# Side-chain replacements in a minibinder against an ASH domain protein

The target is the abnormal spindle-like microcephaly-associated protein ASH domain-containing protein.

Target sequence: MSTTVTQNPVINQQGSAAIDSGQFATWNTANGSQSTLTITNSSRANTLSFTIAGVPGGVNCYDNGVAKPANGLFNVPPNSPSYSVVCNGDFLGAQVTISNITNVQNDATAEIQAQTTQG

Starting minibinder: LTLVNMEEFIRAWIKRFSELDTEEKKEIAEREFAEKMAEVLGKYPNKNEARMSEEEMEEFLDEVERRLQ

Computed backbone of the complex, before any changes:
């Protein structure tokens, strides 16, 4: 527990965070790289919904090899220990926002791990 | 002047748009949300300090709601 101001978590190129519905994480990207986000949804009943949004531009991400529109929505079924989203593009080292937009009445925590490789 | 942080914006979004009934409406709403998030966050080097006025938020939410009807 932080004793200062509540902070949204920051995820680095090899890092992790957990966010509840209505929270966001800031993801520090690497220039010219591919990143895999591994999402765990341990809720037994609730689908986890999250978005990825880039600043100043969109992020190109893929869900099971299917390209999402820039800044797309992802849905992770209940009891998903390892849901993978692959993101690539030239982020120019920009911070990207991952937002948990799951319905608050049926909350699901997003446990997020980022792994980044060059190339 | 009432300011809202980005978590409050996300929660307001969820309240208005989390149960849309067509994929077309979902796609439109999601794109607008992501673009607005990027716009507001782009004004702040420290994303935890990002704010918008409640008026700006409500106008945005109302506009998206109108476009979905």
């Amino acid at each position: 527990m932080s004793t200062t101001v509540t902070q949204n978590p920051v995820i680095n190129q090899q890092g992790s965070a957990a966010i509840d519905s209505g929270q966001f994480a800031t993801w520090n990207t690497a220039n010219g790289s591919q990143s895999t986000l591994t999402i765990t949804n341990s809720s037994r009943a609730n689908t986890l919904s999250f978005t990825i949004a880039g600043v100043p531009g969109g992020v190109n991400c893929y869900d099971n090899g299917v390209a999402k529109p820039a800044n797309g929505l992802f849905n992770v079924p209940p009891n998903s220990p390892s849901y993978s989203v692959v993101c690539n593009g030239d982020f120019l080292g920009a911070q990207v926002t991952i937002s948990n937009i799951t319905n608050v009445q049926n909350d699901a925590t997003a446990e997020i791990q980022a792994q980044t490789t060059q190339g | 002047l009432t300011l809202v942080n980005m978590e409050e914006f996300i929660r307001a979004w969820i309240k208005r748009f989390s149960e849309l009934d067509t994929e077309e409406k979902k796609e439109i709403a999601e794109r607008e949300f992501a673009e607005k998030m990027a716009e507001v966050l782009g004004k702040y080097p420290n994303k935890n300090e990002a704010r918008m006025s409640e008026e700006e938020m409500e106008e945005f939410l109302d506009e998206v709601e109108r476009r979905l009807q």

Every structure and effect described here is predicted, and none has been measured.

## Helix 1 and the target's loops

The first design carries E7L, replacing a helix 1 glutamate that hydrogen-bonds to target Asn8. It ranks worse than the start, which remains the working design. The model no longer places the binder with confidence, but leucine's side chain cannot hydrogen-bond, so losing the link to Asn8 is a plausible cause.

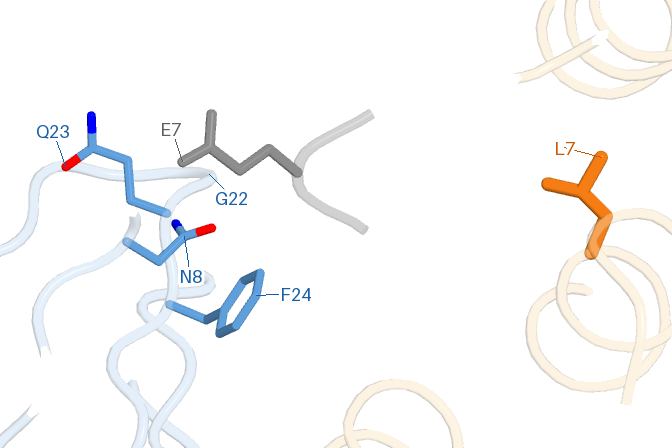
E7L laid onto the earlier pose near target Asn8 and Phe24, with the old side chain gray, the new one orange and target residues blue. Dashes in these pictures mark polar contacts in a single prediction; only those that persist from model to model count as bonds in the text.

E7D+E19I changes the same glutamate along with binder Glu19, which hydrogen-bonds to target Asn103. Predicted binding is about the same, and neither replacement is kept. Asp7 still bonds to target Asn8 and also rests against Phe24, while Ile19 only grazes Asn103. The Glu19 bond may be dispensable, unless the two changes offset each other.

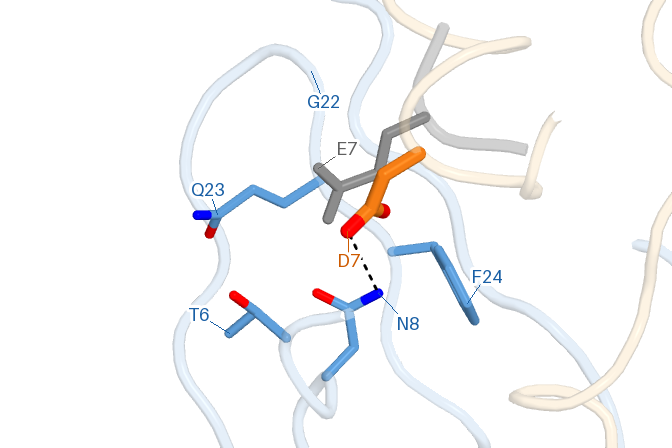
E7D beside target Asn8, Gly22 and Phe24.

## Around target Leu73, Ile101 and Phe24

E19T+E30R again replaces the partner of target Asn103, together with Glu30 on helix 2, which lies against target Leu73. Predicted affinity decreases, so the start stays in place. The pose is uncertain, and the loss cannot be assigned to either replacement.

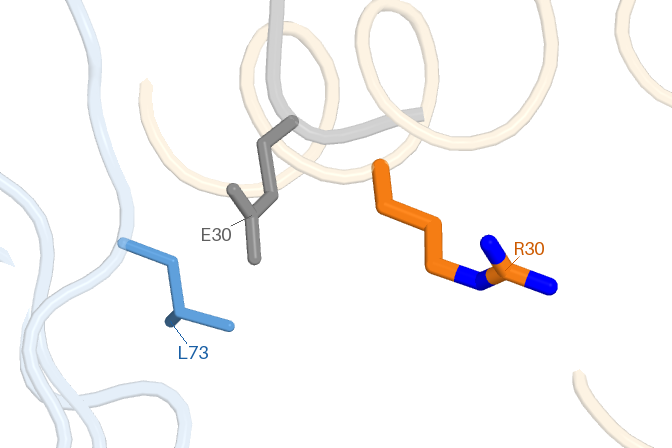
E30R next to target Leu73.

In W13F+K47P, the helix 1 tryptophan has no consistent target contact, and the loop lysine leans on target Phe24. The pair is predicted to improve binding and becomes the working design. Phe13 brushes target Ile101, Pro47 covers target Phe24 and Thr26, and binder Ala34 now meets target Thr51. Proline may steady the loop while offering a nonpolar ring to the strand, though its share cannot be separated from that of Phe13.

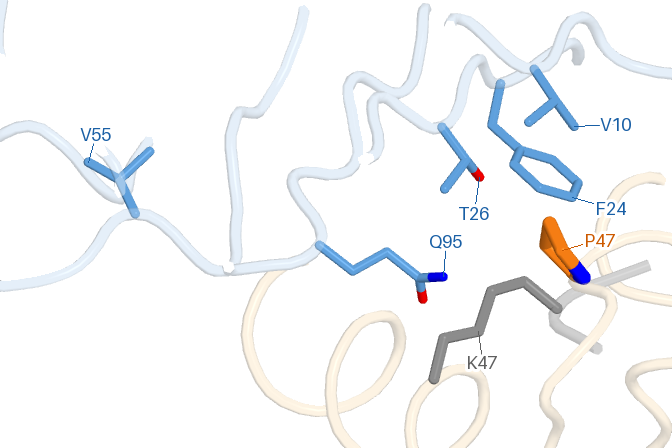
K47P among target Val10, Phe24 and Thr26.

E27M+E30A removes two helix 2 glutamates: Glu27 just reaches target Leu73, and Glu30 lies against target Leu73 and Ile101. Predicted binding is far stronger, and both replacements are carried forward. Met27 remains at the fringe of Leu73, Ala30 keeps contact with it, and binder Phe13 settles onto target Ile101. This hydrophobic patch probably prefers neighbors without charge, although either replacement could account for most of the gain.

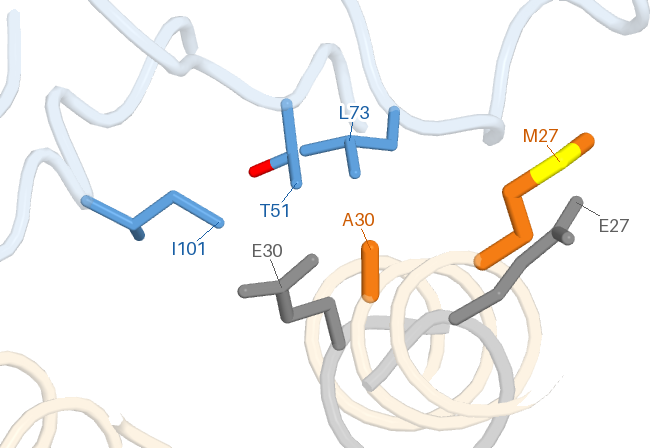
E27M+E30A with target Thr51, Leu73 and Ile101.

Further along helix 2, F33G+E35S replaces a ring that sits on target Ser99 and Ile101 and a glutamate that skims target Asn71. The design ranks far lower, with no reliable pose. Glycine both removes the ring's packing surface and tends to destabilize helices, making it the likelier cause, but it is not tested alone.

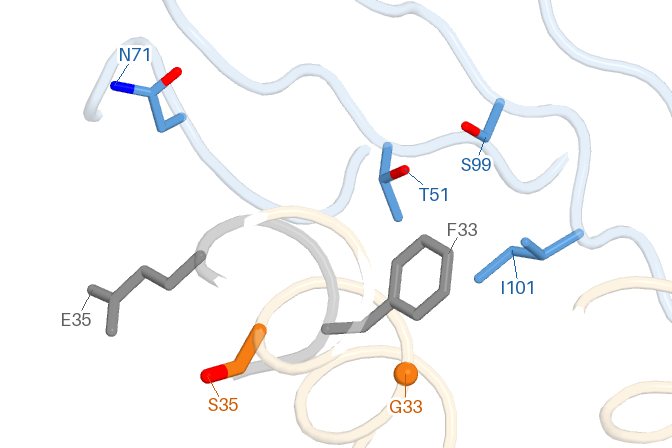
F33G+E35S with target Asn71, Ser99 and Ile101.

F13R puts arginine in place of the binder phenylalanine now resting on target Ile101. Predicted affinity decreases sharply. Arg13 hardly reaches Ile101, binder Glu7 loses its hold on target Asn8, and binder Ile10 leaves target Gln23. A charge seems poorly suited to this nonpolar spot, and the disturbance appears to spread along helix 1.

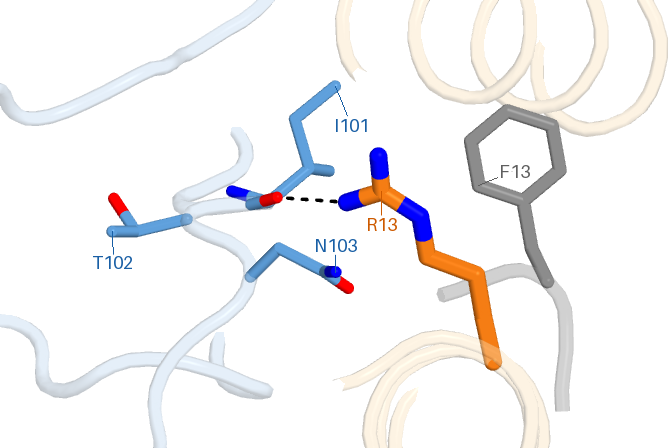
F13R near target Ile101, Thr102 and Asn103.

I10V+M37L alters both helices: Ile10 spans target Gly22, Gln23 and Phe24, and Met37 touches that same Phe24. This combination is predicted to impair binding severely. Val10 retains only Gly22, and Leu37 merely grazes target Thr97 and Ser99. Binder Ser18 gains target Asn103, while Phe33 loses target Ser99. Both replacements are conservative, yet both give up Phe24, which may explain the cost.

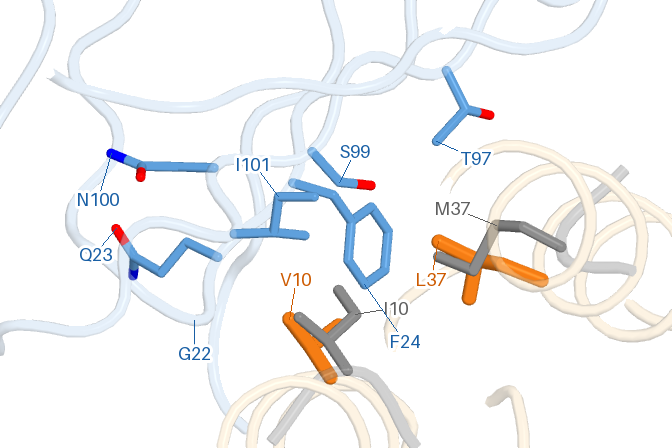
I10V+M37L with target Gly22, Phe24, Thr97 and Ser99.

## The binder's loop and the surface near target Asn8

M52I changes a loop methionine that makes no lasting contact with the target. The ranking is essentially unchanged, and Met52 stays. Ile52 finds no steady partner either. Elsewhere, binder Phe17 gains target Leu73 and Ile101, Ser18 gains target Asn103, and Phe33 loses target Ser99, with no evident net effect.

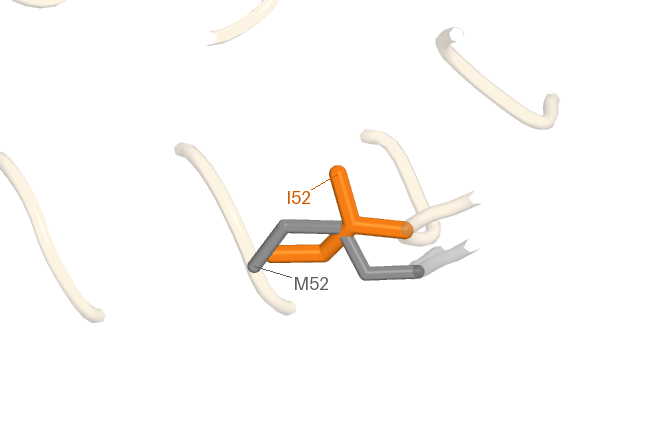
M52I, with no target residue near enough to draw.

I10Y+P47N replaces the isoleucine over target Gly22 to Phe24 and the proline over target Phe24 and Thr26. Predicted binding is much weaker, and the complex has no dependable pose. Tyrosine may be too bulky, or asparagine may loosen the loop, but there are no contacts to decide between them.

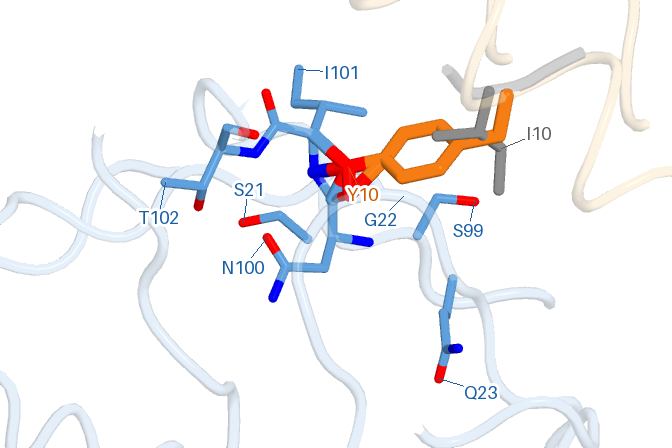
I10Y amid target Gly22, Gln23, Ser99 and Ile101.

E7N returns to binder Glu7, which in the working design bonds to target Asn8 and lies against Asn8, Gln23 and Phe24. Predicted affinity increases greatly, and Asn7 joins the working design. It keeps the Asn8 bond and adds one to the backbone of target Gly22, while binder Phe17 meets target Leu73 and Ile101. An amide can donate as well as accept hydrogen bonds, which probably suits this site better than a carboxylate does.

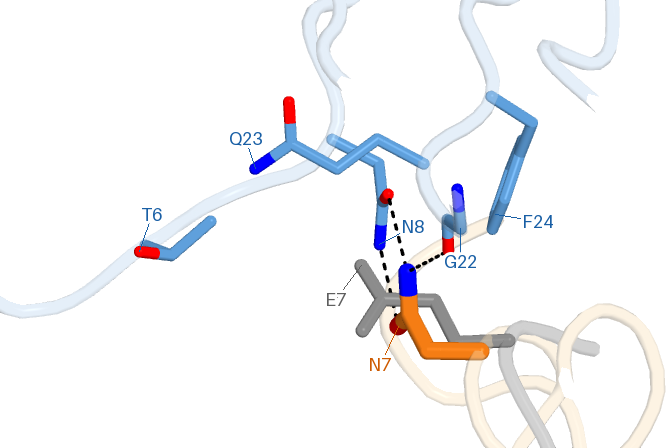
E7N with target Asn8, Gly22, Gln23 and Phe24.

## Helix 2 across the target's strands

M37I exchanges the binder methionine that rests on target Phe24. The design ranks lower. Ile37 makes only glancing contact with target Ser99, and binder Phe33 comes off target Ser99 and Ile101, although Ser18 picks up target Asn103. Like leucine earlier, isoleucine misses Phe24, suggesting that this position needs methionine's unbranched reach.

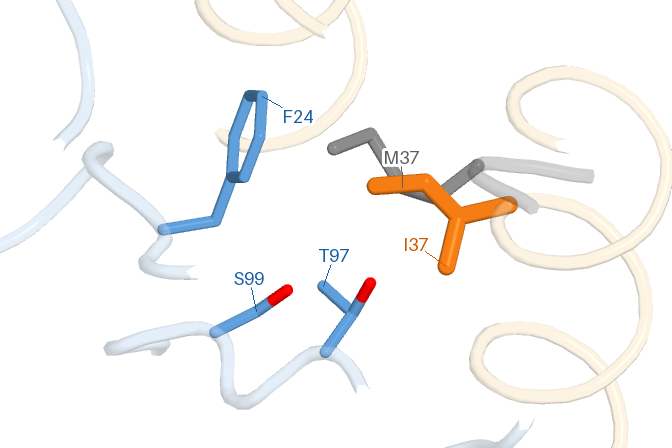
M37I facing target Phe24, Thr97 and Ser99.

N7L+F33Y replaces the asparagine bonded to target Asn8 and Gly22 and adds a hydroxyl to the ring on target Ser99 and Ile101. It ranks far worse than the working design. Leu7 trades its hydrogen bonds for packing against target Thr6 and Phe24, while Tyr33 keeps its partners and bonds to Ser99. Binder Ile10 shifts from target Gln23 and Phe24 to Ser99 and Ile101, and Pro47 also loses Phe24. The new bond apparently cannot make up for these changes.

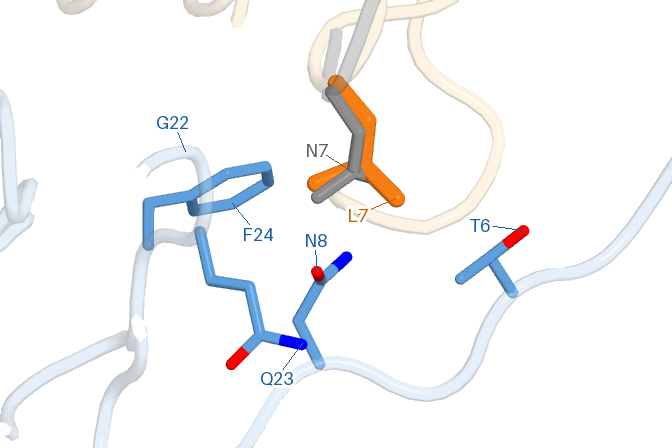
N7L near target Thr6, Asn8 and Phe24.

A34K lengthens a binder alanine that lightly touches target Thr51, Ile52 and Ala53. A large decrease in predicted affinity follows. Lys34 reaches target Ala53 and Gly72, and binder Asn7 and Pro47 gain contacts, but Phe17 loses target Leu73 and Ile101, and Leu41 loses target Phe24. A long, charged side chain here may keep the helices from seating properly.

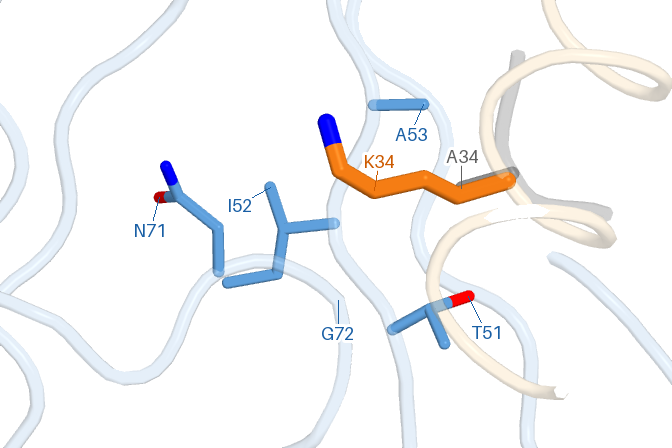
A34K against target Thr51, Ala53 and Gly72.

A34H+P47N changes that alanine and the loop proline, which now covers target Val10, Phe24 and Thr26. Predicted binding is far weaker. His34 contacts target Ala53 and Asn71. Asn47 keeps Phe24 and bonds to Thr26 but lacks the Val10 contact, and binder Ile10 loses target Gln23. Crowding at position 34, a looser loop, or both could be responsible.

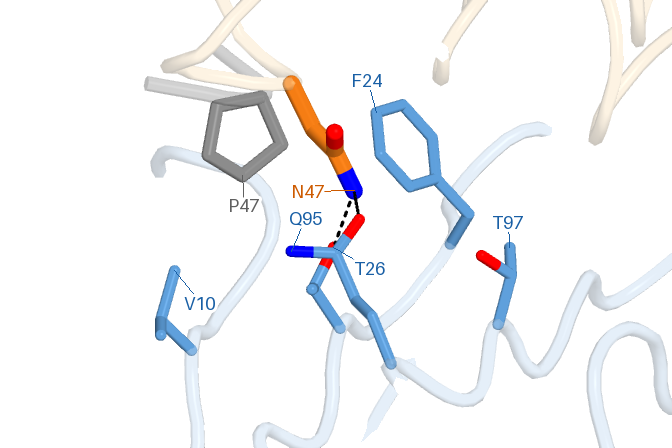
P47N with target Val10, Phe24 and Thr26.

L41V shortens a helix 2 leucine lying on target Phe24 and Thr97. Predicted affinity holds about level, and the working design keeps leucine. Val41 still touches Phe24, while binder Met37 takes up Thr97, which may be why the smaller residue is tolerated.

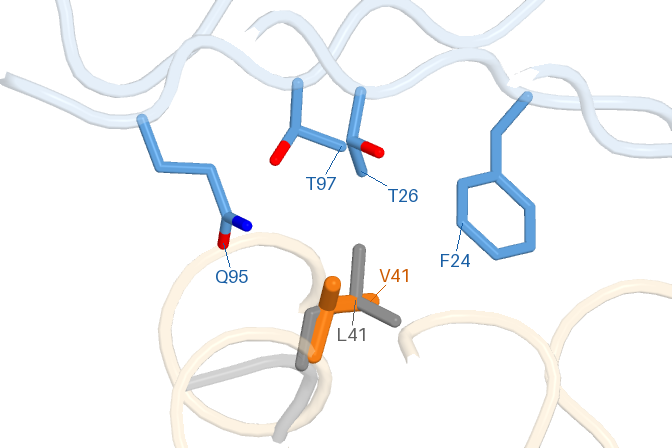
L41V beside target Phe24 and Thr97.

## Around target Gly22 and Thr51

I10L+A34D replaces the isoleucine across target Gly22 to Phe24 and the alanine beside target Thr51 to Ala53. Together they are predicted to impair binding heavily. Leu10 swaps Phe24 for target Ser99, and Asp34 bonds to Thr51 while touching target Ala53 and Asn71. Binder Met27 gains target Leu73, but Phe17 loses it, and both Phe17 and Phe33 leave target Ile101. The lost hydrophobic packing likely outweighs the added bond, whichever replacement drives it.

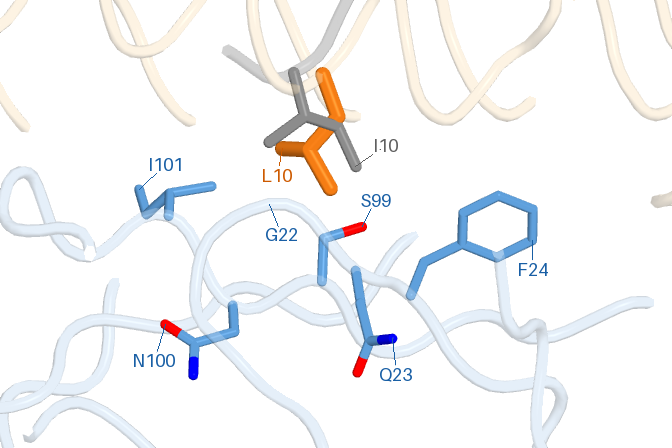
I10L among target Gly22, Gln23, Phe24 and Ser99.

N7L, this time alone, replaces the amide bonded to target Asn8 and the Gly22 backbone. Predicted binding is weaker. Leu7 only rests against Gly22, supporting the idea that this position needs hydrogen bonding. The loss is smaller than with N7L+F33Y, so Tyr33 probably adds a cost in that pair.

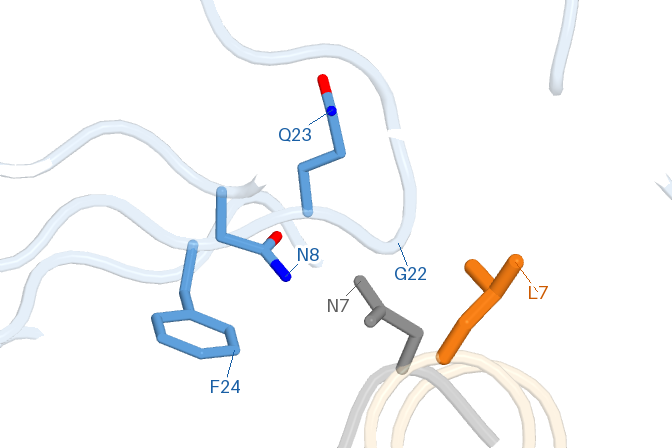
N7L with target Asn8, Gly22, Gln23 and Phe24.

## The interface as a whole

The best design carries E7N+W13F+E27M+E30A+K47P. It ranks far higher than the start, and its interface is predicted with confidence.

Final sequence: LTLVNMNEFIRAFIKRFSELDTEEKKMIAAREFAEKMAEVLGKYPNPNEARMSEEEMEEFLDEVERRLQ

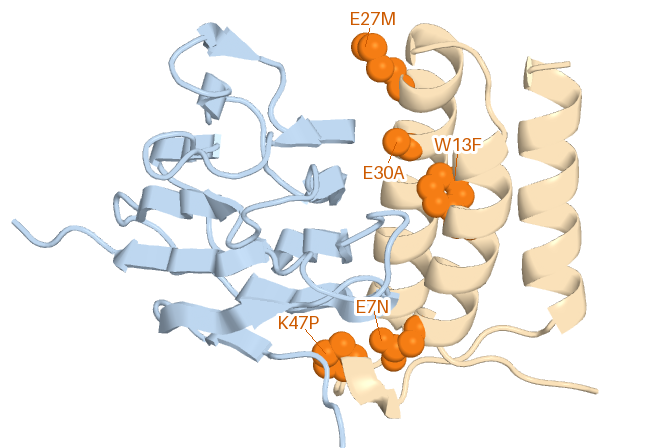
The final complex, with the target pale blue, the binder pale orange and side chains that differ from the start as orange spheres.

The predictions favor a binder that covers two hydrophobic patches. Target Phe24 is surrounded by binder Met6, Ile10, Met37, Leu41 and Pro47. Shape appears to matter here: every design replacing Ile10, Met37 or Pro47 ranks lower, though only Met37 is tested alone, whereas position 41 accepts valine. The patch formed by target Leu73 and Ile101 takes binder Phe13, Ile14, Phe17, Ala30 and Phe33, and the favored designs keep positions 13, 27 and 30 uncharged.

At the polar edge, the predictions favor asparagine at binder position 7, bridging target Asn8 and the Gly22 backbone, with binder Asn48 also bonding to Asn8. Binder position 34 does best as a small alanine.

The changes to avoid are leucine at position 7, arginine at 13, larger or charged residues at 34, branching at 37, and probably removing or hydroxylating the ring at 33. Designs that gain a hydrogen bond to target Thr26, Thr51 or Ser99 while giving up nonpolar packing all have much weaker predicted binding.